# A nanobody against a Bacillales 5-hydroxyisourate hydrolase

A loop arginine stands out at this site on 5-hydroxyisourate hydrolase from Bacillales, bringing a positive charge to a surface of histidines, leucines and tyrosines. The binder is a nanobody, numbered sequentially along its chain. All structures and binding outcomes here are computed predictions, with no experimental affinity data behind them.

Target sequence: MPSLSTHVLDLHHGIPAQNVKIELFYQQENEPKELITTVITNSDGRCDEQMVTNENWRQGTYELVFHVSDYYKAKNVCLPTPNFLTTVPVRFNMTESPSHYHVPLLVTPWGYQVYRGS

Starting nanobody: QVQLQESGGGLVQTGGSLRLSCKASGRNFTIVGAAWSRQAPGKQREFVASIIFRDDSTYYSGSVKGRFTVSRDNAKETVYLQMNDLKPEDSAVYYCAAFAREYYDGSSDIGLYWGRGTQVTVSS

Predicted complex (target, then binder):
């Protein structure tokens, strides 16, 4: 079973992004996506909870959904209505190998950069 | 470890220009984004400008848009802030933050680093 981690960084304020809601979904072809778990980033912009466990692991397509608009609203950033970004979805495949997937996110109110770190 | 050094601050007259630099040094890293912030005495630190290195997307606070330009050199280890048409309200300590993708043993993560700041003073 592989592990999955992320690290959310707020470029606009130059800080780790604390208290970002992240939803992990599992996606089968031609099916509605299935919510696996919801986690919240800690003060370092990381998640203390494991998103993938022995109990919920399946090989296949996953989607992380980062709730960035809510984060910036809580930071009192004046955003146009409607906000440009609402959530940031990142869809990717997981297999038994490699043993770890790290998916960092660098975010602003108007853009983002995401990549696989492992 | 990545270390940042700001430079280019100083005293300038209203309407003048300054160019700030933020140089990153260290081993086994690539800068992926950077931001400039500033803090005047008795005020909160505020966002000035940022750049995402993947596509050179830039973002500016409303108070500096059209006057300031954030950029980077081709080596990707130095970030600049060109400040034109300076006003007394721009007087502050300017801080650089850099987001570095740091490589170790087949992996990478993003580290966040701040410089010590450089003083900009705009006289009337």
């Amino acid at each position: 079973m592989p592990s999955l981690s992320t690290h959310v960084l707020d470029l606009h304020h130059g800080i780790p992004a604390q208290n970002v809601k992240i939803e992990l979904f599992y996606q089968q072809e031609n099916e509605p996506k299935e919510l696996i778990t919801t986690v919240i980033t800690n003060s370092d912009g990381r998640c203390d909870e494991q998103m993938v466990t022995n109990e919920n692991w399946r090989q296949g397509t996953y989607e992380l959904v980062f709730h960035v608009s809510d984060y910036y609203k809580a930071k009192n950033v004046c955003l146009p209505t409607p906000n440009f970004l609402t959530t940031v979805p990142v869809r990717f495949n997981m297999t038994e190998s490699p043993s770890h997937y790290h998916v960092p996110l660098l975010v602003t109110p108007w853009g983002y950069q995401v990549y696989r770190g492992s | 470890q990545v270390q940042l050094q700001e430079s280019g601050g100083g005293l300038v007259q209203t309407g003048g220009s300054l160019r700030l630099s933020c140089k990153a040094s260290g081993r086994n890293f690539t800068i992926v984004g950077a931001a400039w912030s500033r803090q005047a005495p008795g005020k909160q630190r505020e966002f000035v400008a940022s750049i995402i290195f993947r596509d050179d997307s830039t973002y500016y606070s409303g108070s500096v848009k059209g006057r300031f330009t954030v950029s980077r050199d081709n080596a990707k280890e130095t970030v600049y802030l060109q400040m034109n048409d300076l006003k007394p309200e721009d007087s502050a300590v300017y801080y650089c933050a850099a987001f570095a993708r740091e490589y170790y043993d087949g992996s990478s993560d993003i580290g966040l680093y701040w410089g010590r700041g450089t003083q900009v003073t705009v006289s009337s």

Each mutant is made from the running best and compared with it, beginning with this nanobody.

## D109Y

Modelling D109Y suggests far poorer binding. The binder's Asp109, in CDR3, hydrogen-bonds to target His7 and His102 and forms a salt bridge with target Arg46. With tyrosine, no reliable complex emerges. A bulky, neutral ring probably cannot stand in for a small carboxylate among these polar partners.

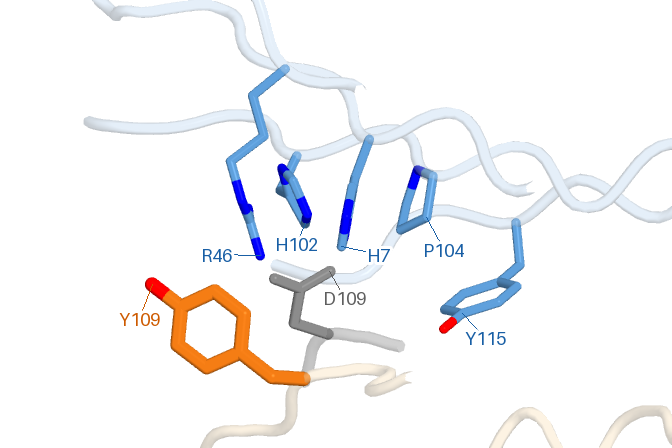
D109Y laid onto the earlier pose near target His7, Arg46 and His102, with the old side chain gray, the new one orange and target residues blue. In every panel, a dashed line is a polar contact in that particular model; the text counts only contacts that most of the models share.

## I51L/Y59E/S108R

Adding I51L/Y59E/S108R should weaken binding. In CDR2, position 51 only grazes target Leu11 either way, while Glu59 stays against target Trp110 and trades packing on Thr108 for a hydrogen bond. In CDR3, Arg108 loses the serine's backbone hydrogen bond to target Gly117. That loss may matter, but the replacements are not separated.

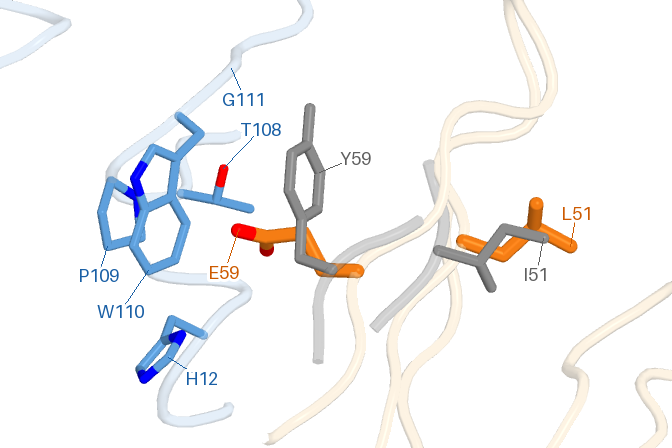
Y59E and I51L with target His12, Thr108 and Trp110.

## R101Y/G106E/D109E

For R101Y/G106E/D109E, we'd expect binding far weaker than the running best's. These CDR3 replacements leave the binder without a dependable pose. Its Arg101 had packed on target Tyr115 and hydrogen-bonded to the Arg116 backbone, while its Gly106 made little contact. Glu109 keeps the charge but is a carbon longer, which may misplace it, though its companions could be responsible.

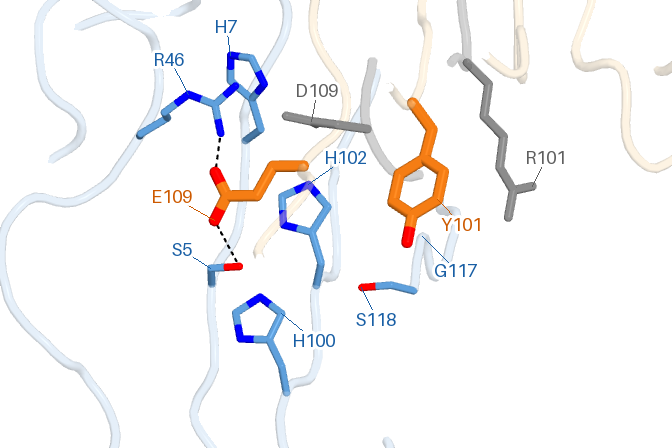
D109E and R101Y with target His7, Arg46, His102 and Gly117.

## I52F

I52F is predicted to bind more tightly. The binder's Ile52, in CDR2, packs against target Gly111, Tyr112 and Gln113. Phenylalanine keeps these contacts and also reaches target Leu11, Leu106 and Thr108, so its ring seems to fill a largely nonpolar space that isoleucine leaves partly empty. This mutant becomes the running best.

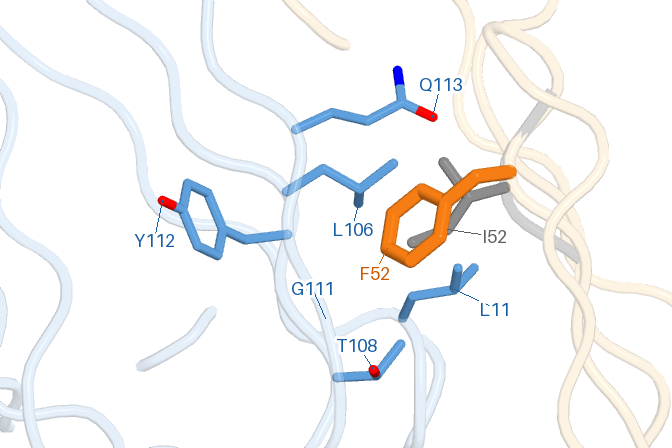
I52F among target Leu11, Leu106, Thr108 and Tyr112.

## A34P/Y59F/F99V

If A34P/Y59F/F99V is introduced, the predicted verdict is severe impairment. No convincing complex forms. The binder's Phe99, in CDR3, had covered target Leu9, Asp10, Leu11, Gly14 and Leu106, a broad patch for valine to span. Proline at binder position 34, near target Leu11, could also distort CDR1, and Phe59 removes a hydroxyl from the ring beside target Trp110.

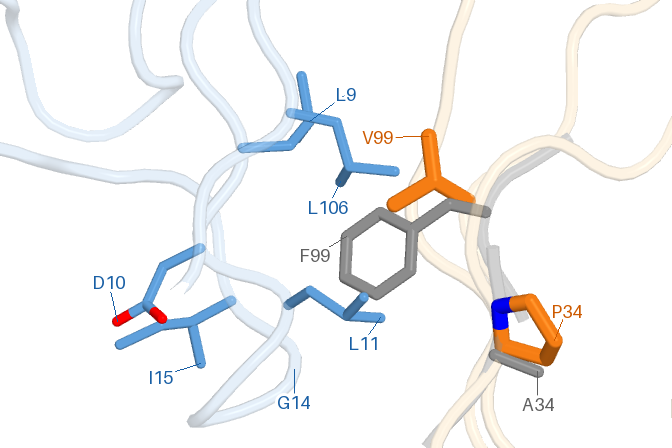
F99V and A34P laid onto the earlier pose near target Leu9, Leu11 and Leu106.

## G33K/F52A/D109L

G33K/F52A/D109L leaves a much weaker binder in the prediction. Again the pose is unresolved. On the binder, Ala52 gives up the ring, Leu109 can form neither side-chain hydrogen bonds nor a salt bridge, and Lys33 brings charge into CDR1 near target Leu11 and Leu106. Any of these might suffice.

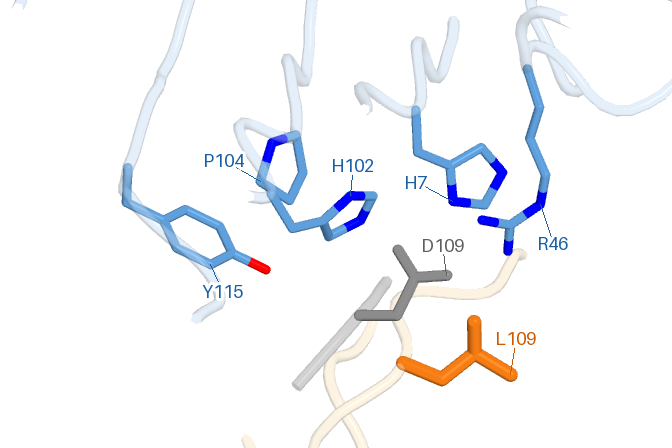
D109L laid onto the earlier pose near target His7, Arg46 and His102.

## Y59A/S108G/L112F

Modelling Y59A/S108G/L112F points to poorer binding. The binder's Ala59 no longer packs on target Trp110, and its Gly108 bonds to target Tyr115 instead of Gly117. Its Phe112, in CDR3, adds target Pro16 to the leucine's contacts with Gly14 and Ile15, but framework Trp114 loses its hydrogen bond to the target Gly14 backbone. The losses apparently outweigh this and a few gains elsewhere.

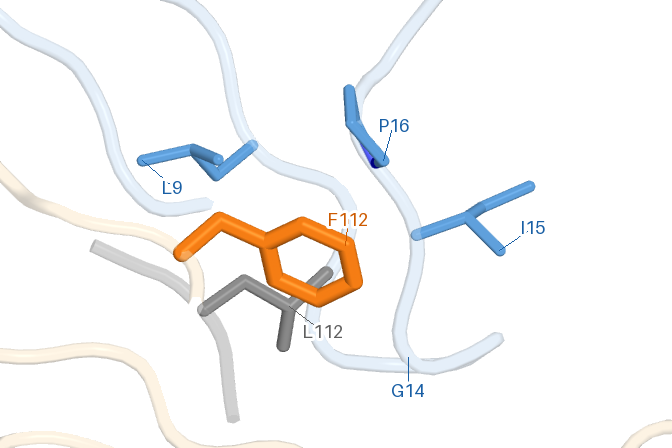
L112F against target Gly14, Ile15 and Pro16.

## F52Y/A97T/L112I

Adding F52Y/A97T/L112I is expected to weaken binding. The binder's Tyr52 gains a hydrogen bond to the target Tyr112 backbone but stops packing on Thr108. In CDR3, Thr97 settles against target Gly14 and Ile112 reaches target Pro16, while Ser108 loses its backbone pairing with target Gly117. Burying a hydroxyl at position 52 is one possible cost.

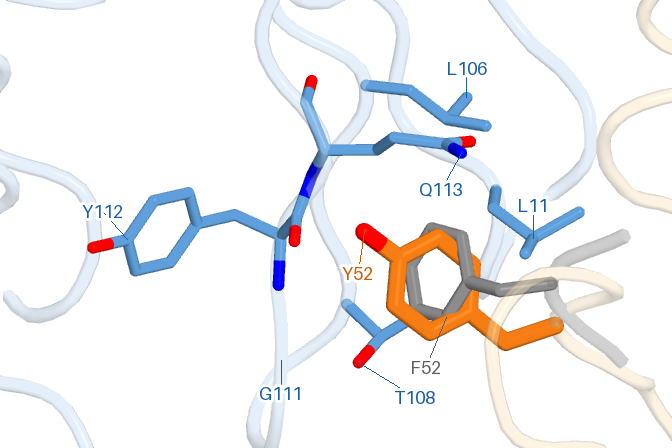
F52Y with target Leu11, Leu106, Thr108 and Tyr112.

## G111Y/L112I

For G111Y/L112I, we'd expect binding far stronger than the running best's. The binder's Ile112 keeps target Gly14 and Ile15 and adds Leu9 and Pro16, and its Val32, in CDR1, now meets target Tyr115. Its Tyr111 merely brushes target Arg46, though replacing a glycine may stiffen CDR3. Since L112I also appears in the preceding mutant, better packing there may not be the whole explanation. Both replacements are carried forward.

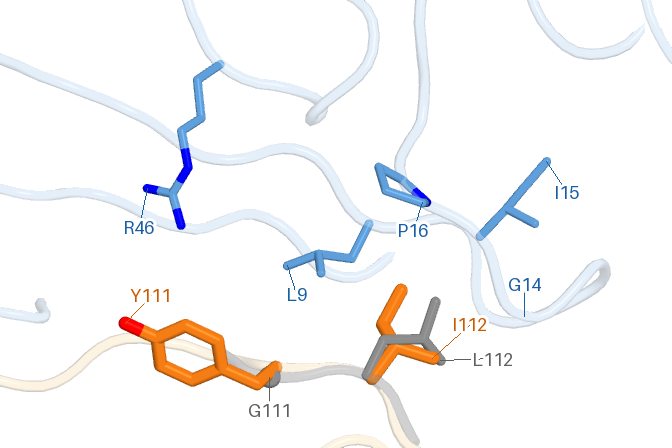
L112I and G111Y with target Leu9, Ile15, Pro16 and Arg46.

## G106D

G106D is predicted to bind on par with the running best. Like the glycine, the binder's Asp106 only skims the target's C-terminal end, so its charge seems to have little to act on. It is not kept.

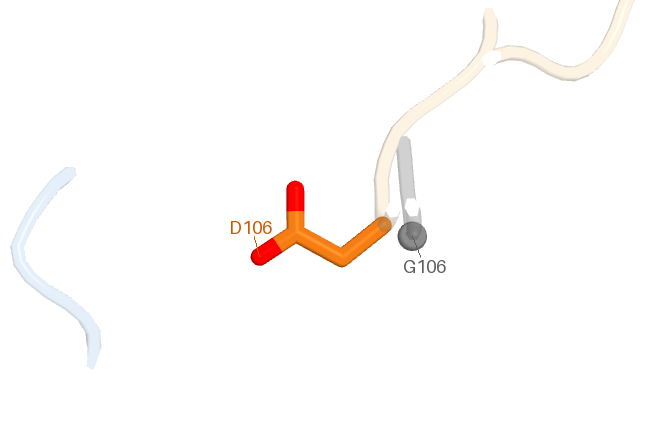
G106D, with no target residue close enough to draw.

## D55Q

With D55Q, the predicted verdict is impairment. The binder's Asp55, in CDR2, hydrogen-bonds to target Gln113. Glutamine loses that bond, and the neighboring binder Arg54 stops packing on the same residue. The short carboxylate probably helps position this stretch of the loop.

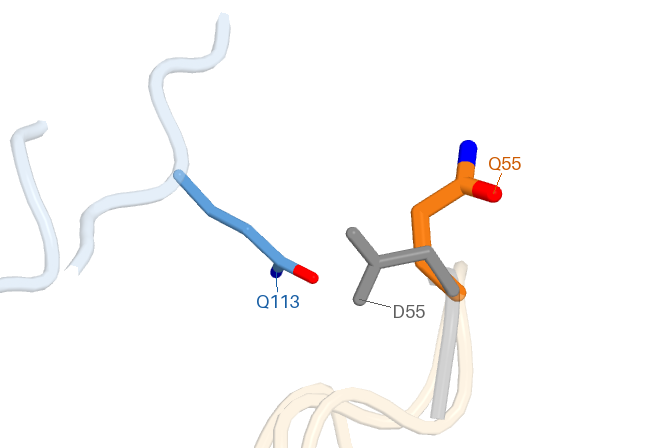
D55Q beside target Gln113.

## Y104D/G106D

Y104D/G106D leaves a binder predicted to be about equally good. CDR3 position 104 has no lasting target contact as either residue, and binder Asp106 stays peripheral. This part of the loop appears to tolerate negative charge. The running best is unchanged.

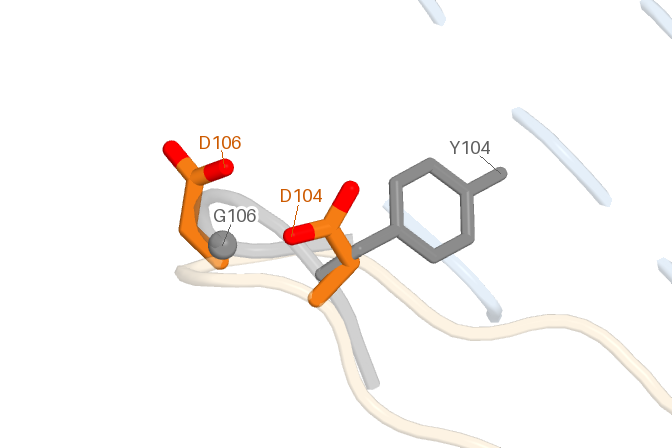
G106D and Y104D, with no target residue near enough to show.

## Y59F

Modelling Y59F suggests essentially unchanged binding. The binder's ring packs on target Trp110 with or without its hydroxyl, which therefore looks dispensable. This shifts suspicion for the A34P/Y59F/F99V result onto the other two replacements. Tyr59 stays.

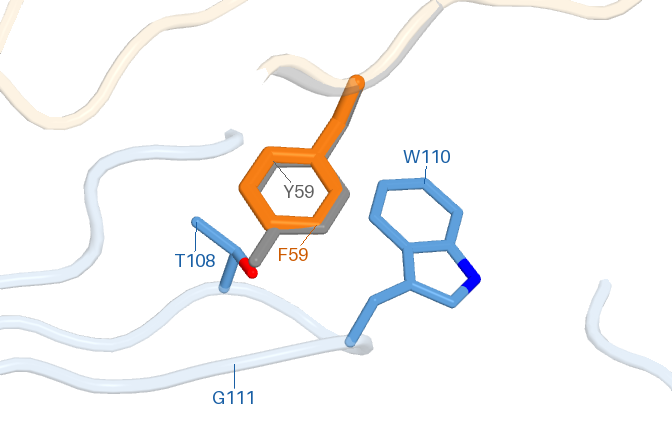
Y59F beside target Thr108 and Trp110.

## D56G/R101F/G106D

Adding D56G/R101F/G106D should tighten binding in the model. The binder's Phe101 gives up arginine's hydrogen bond to the target Arg116 backbone but packs on Gly117 as well as Tyr115. Its Ser108 shifts its backbone pairing from target Gly117 to Ser118, and its Tyr59 regains target Thr108.

Binder position 56, in CDR2, makes no steady contact, and G106D alone had little effect. The new ring is thus a plausible source of the gain, though D56G may act through loop shape. All three replacements enter the running best.

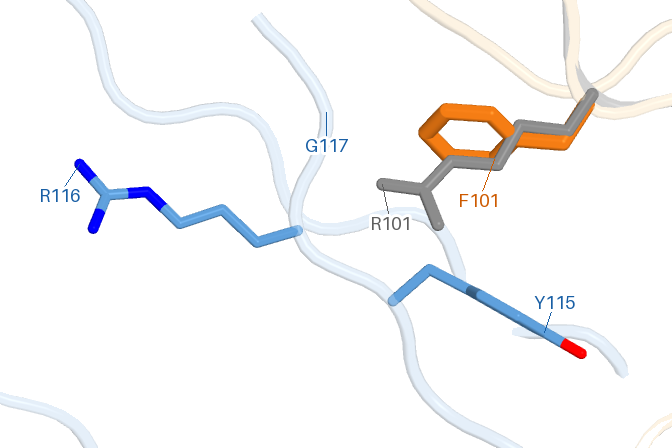
R101F with target Tyr115, Arg116 and Gly117.

## F52Y/F101W/S107Q

For F52Y/F101W/S107Q, we'd expect binding weaker than the running best's. The binder's Tyr52 keeps its packing and adds hydrogen bonds to the target backbone at Leu106, Thr108 and Gly111. Its Trp101 spreads onto target Pro104 and Arg116, while its Gln107 stays marginal in CDR3. Binder Tyr59 loses target Thr108, but the contacts, mostly gains, do not explain the outcome.

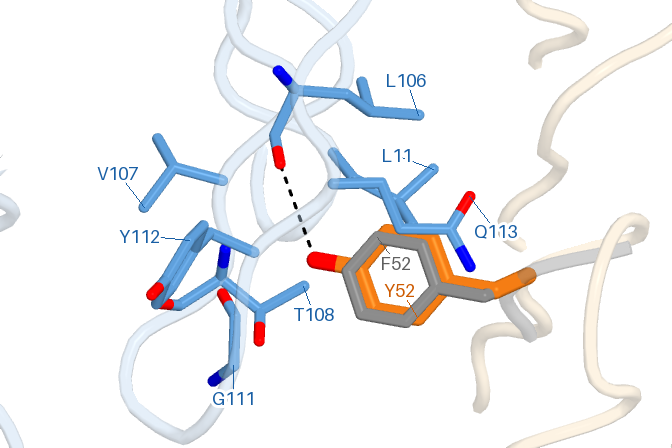
F52Y with target Leu106, Thr108 and Gly111.

## F99N/D109V

F99N/D109V is predicted to bind far more loosely. The binder's Asn99 retains only target Leu106 from phenylalanine's patch. Its Val109 loses the bonds to target His7 and His102 and the Arg46 salt bridge, and its Ile110 loses a backbone hydrogen bond to His7. The pair puts a polar group on a greasy patch and a greasy group on a polar one, and both probably hurt.

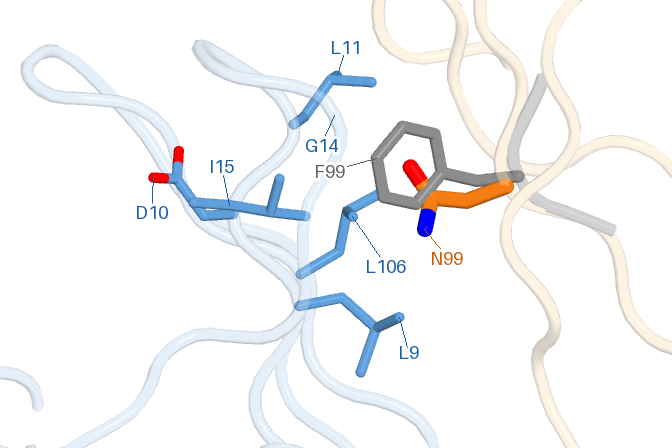
F99N with target Leu9, Leu11, Gly14 and Leu106.

## S50D

If S50D is introduced, the predicted verdict is no real change. The binder's Asp50, in CDR2, still packs on target Leu11 and adds a hydrogen bond to His12, while binder Tyr59 slips off target Thr108. The cost of stripping water from a carboxylate may cancel the new bond. Ser50 stays.

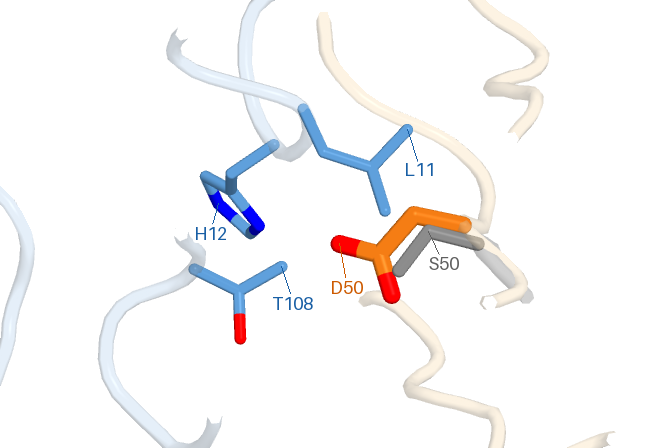
S50D with target Leu11, His12 and Thr108.

## F52W/R54Y/D55N

F52W/R54Y/D55N leaves a binder computed to be much weaker. In CDR2, Trp52 loses target Gly111, and Asn55 no longer bonds to target Gln113. The binder's Tyr54 keeps Gln113 but loses arginine's packing on target Tyr115 and its hydrogen bond to the Val114 backbone. The loss at position 55 echoes D55Q, though the larger rings may contribute.

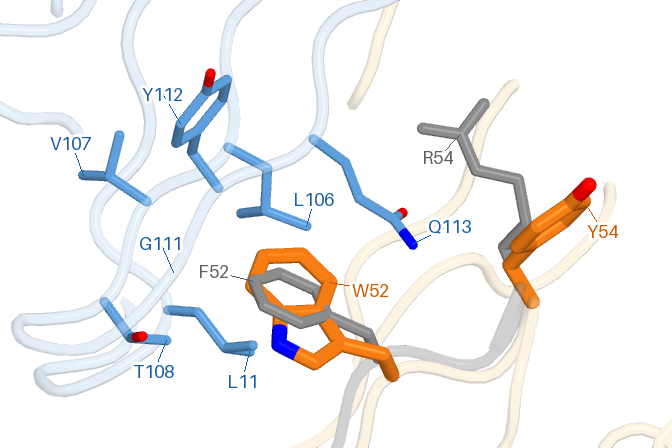
F52W and R54Y with target Leu11, Leu106, Tyr112 and Gln113.

## The resulting design

The best design overall carries I52F/D56G/R101F/G106D/G111Y/L112I. It has a confidently modelled interface and is predicted to bind far better than the start.

Final sequence: QVQLQESGGGLVQTGGSLRLSCKASGRNFTIVGAAWSRQAPGKQREFVASIFFRDGSTYYSGSVKGRFTVSRDNAKETVYLQMNDLKPEDSAVYYCAAFAFEYYDDSSDIYIYWGRGTQVTVSS

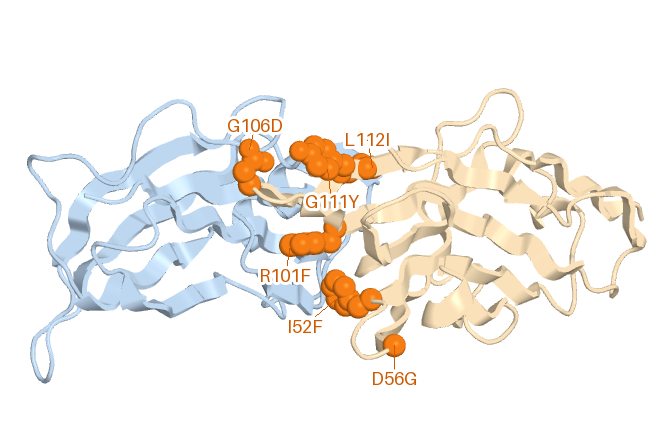
The final complex, with the target pale blue, the binder pale orange and side chains that differ from the start as orange spheres.

## What this target wants from a binder

The predictions favor aspartate at binder position 109, facing target His7, His102 and Arg46. They also favor phenylalanine at binder positions 52 and 99, covering the surface around target Leu11 and Leu106. In CDR2, Arg54 and Asp55 hold the region around target Gln113, and a ring at position 59 lies against target Trp110.

In CDR3, the favored combination has Phe101 on target Tyr115 and Ile112 along target Leu9, Ile15 and Pro16, accompanied by Tyr111. These were only tested in groups. Binder Ser108 and Ile110 add backbone hydrogen bonds, while positions 50, 104 and 106 accept aspartate with little predicted effect.

The predictions argue against tyrosine at binder position 109 and glutamine at 55. On evidence from combined replacements, they also disfavor other substitutes for Asp109, smaller residues at 99, and alanine, tyrosine or tryptophan at 52. Extra hydrogen bonds alone are no guarantee of tighter predicted binding.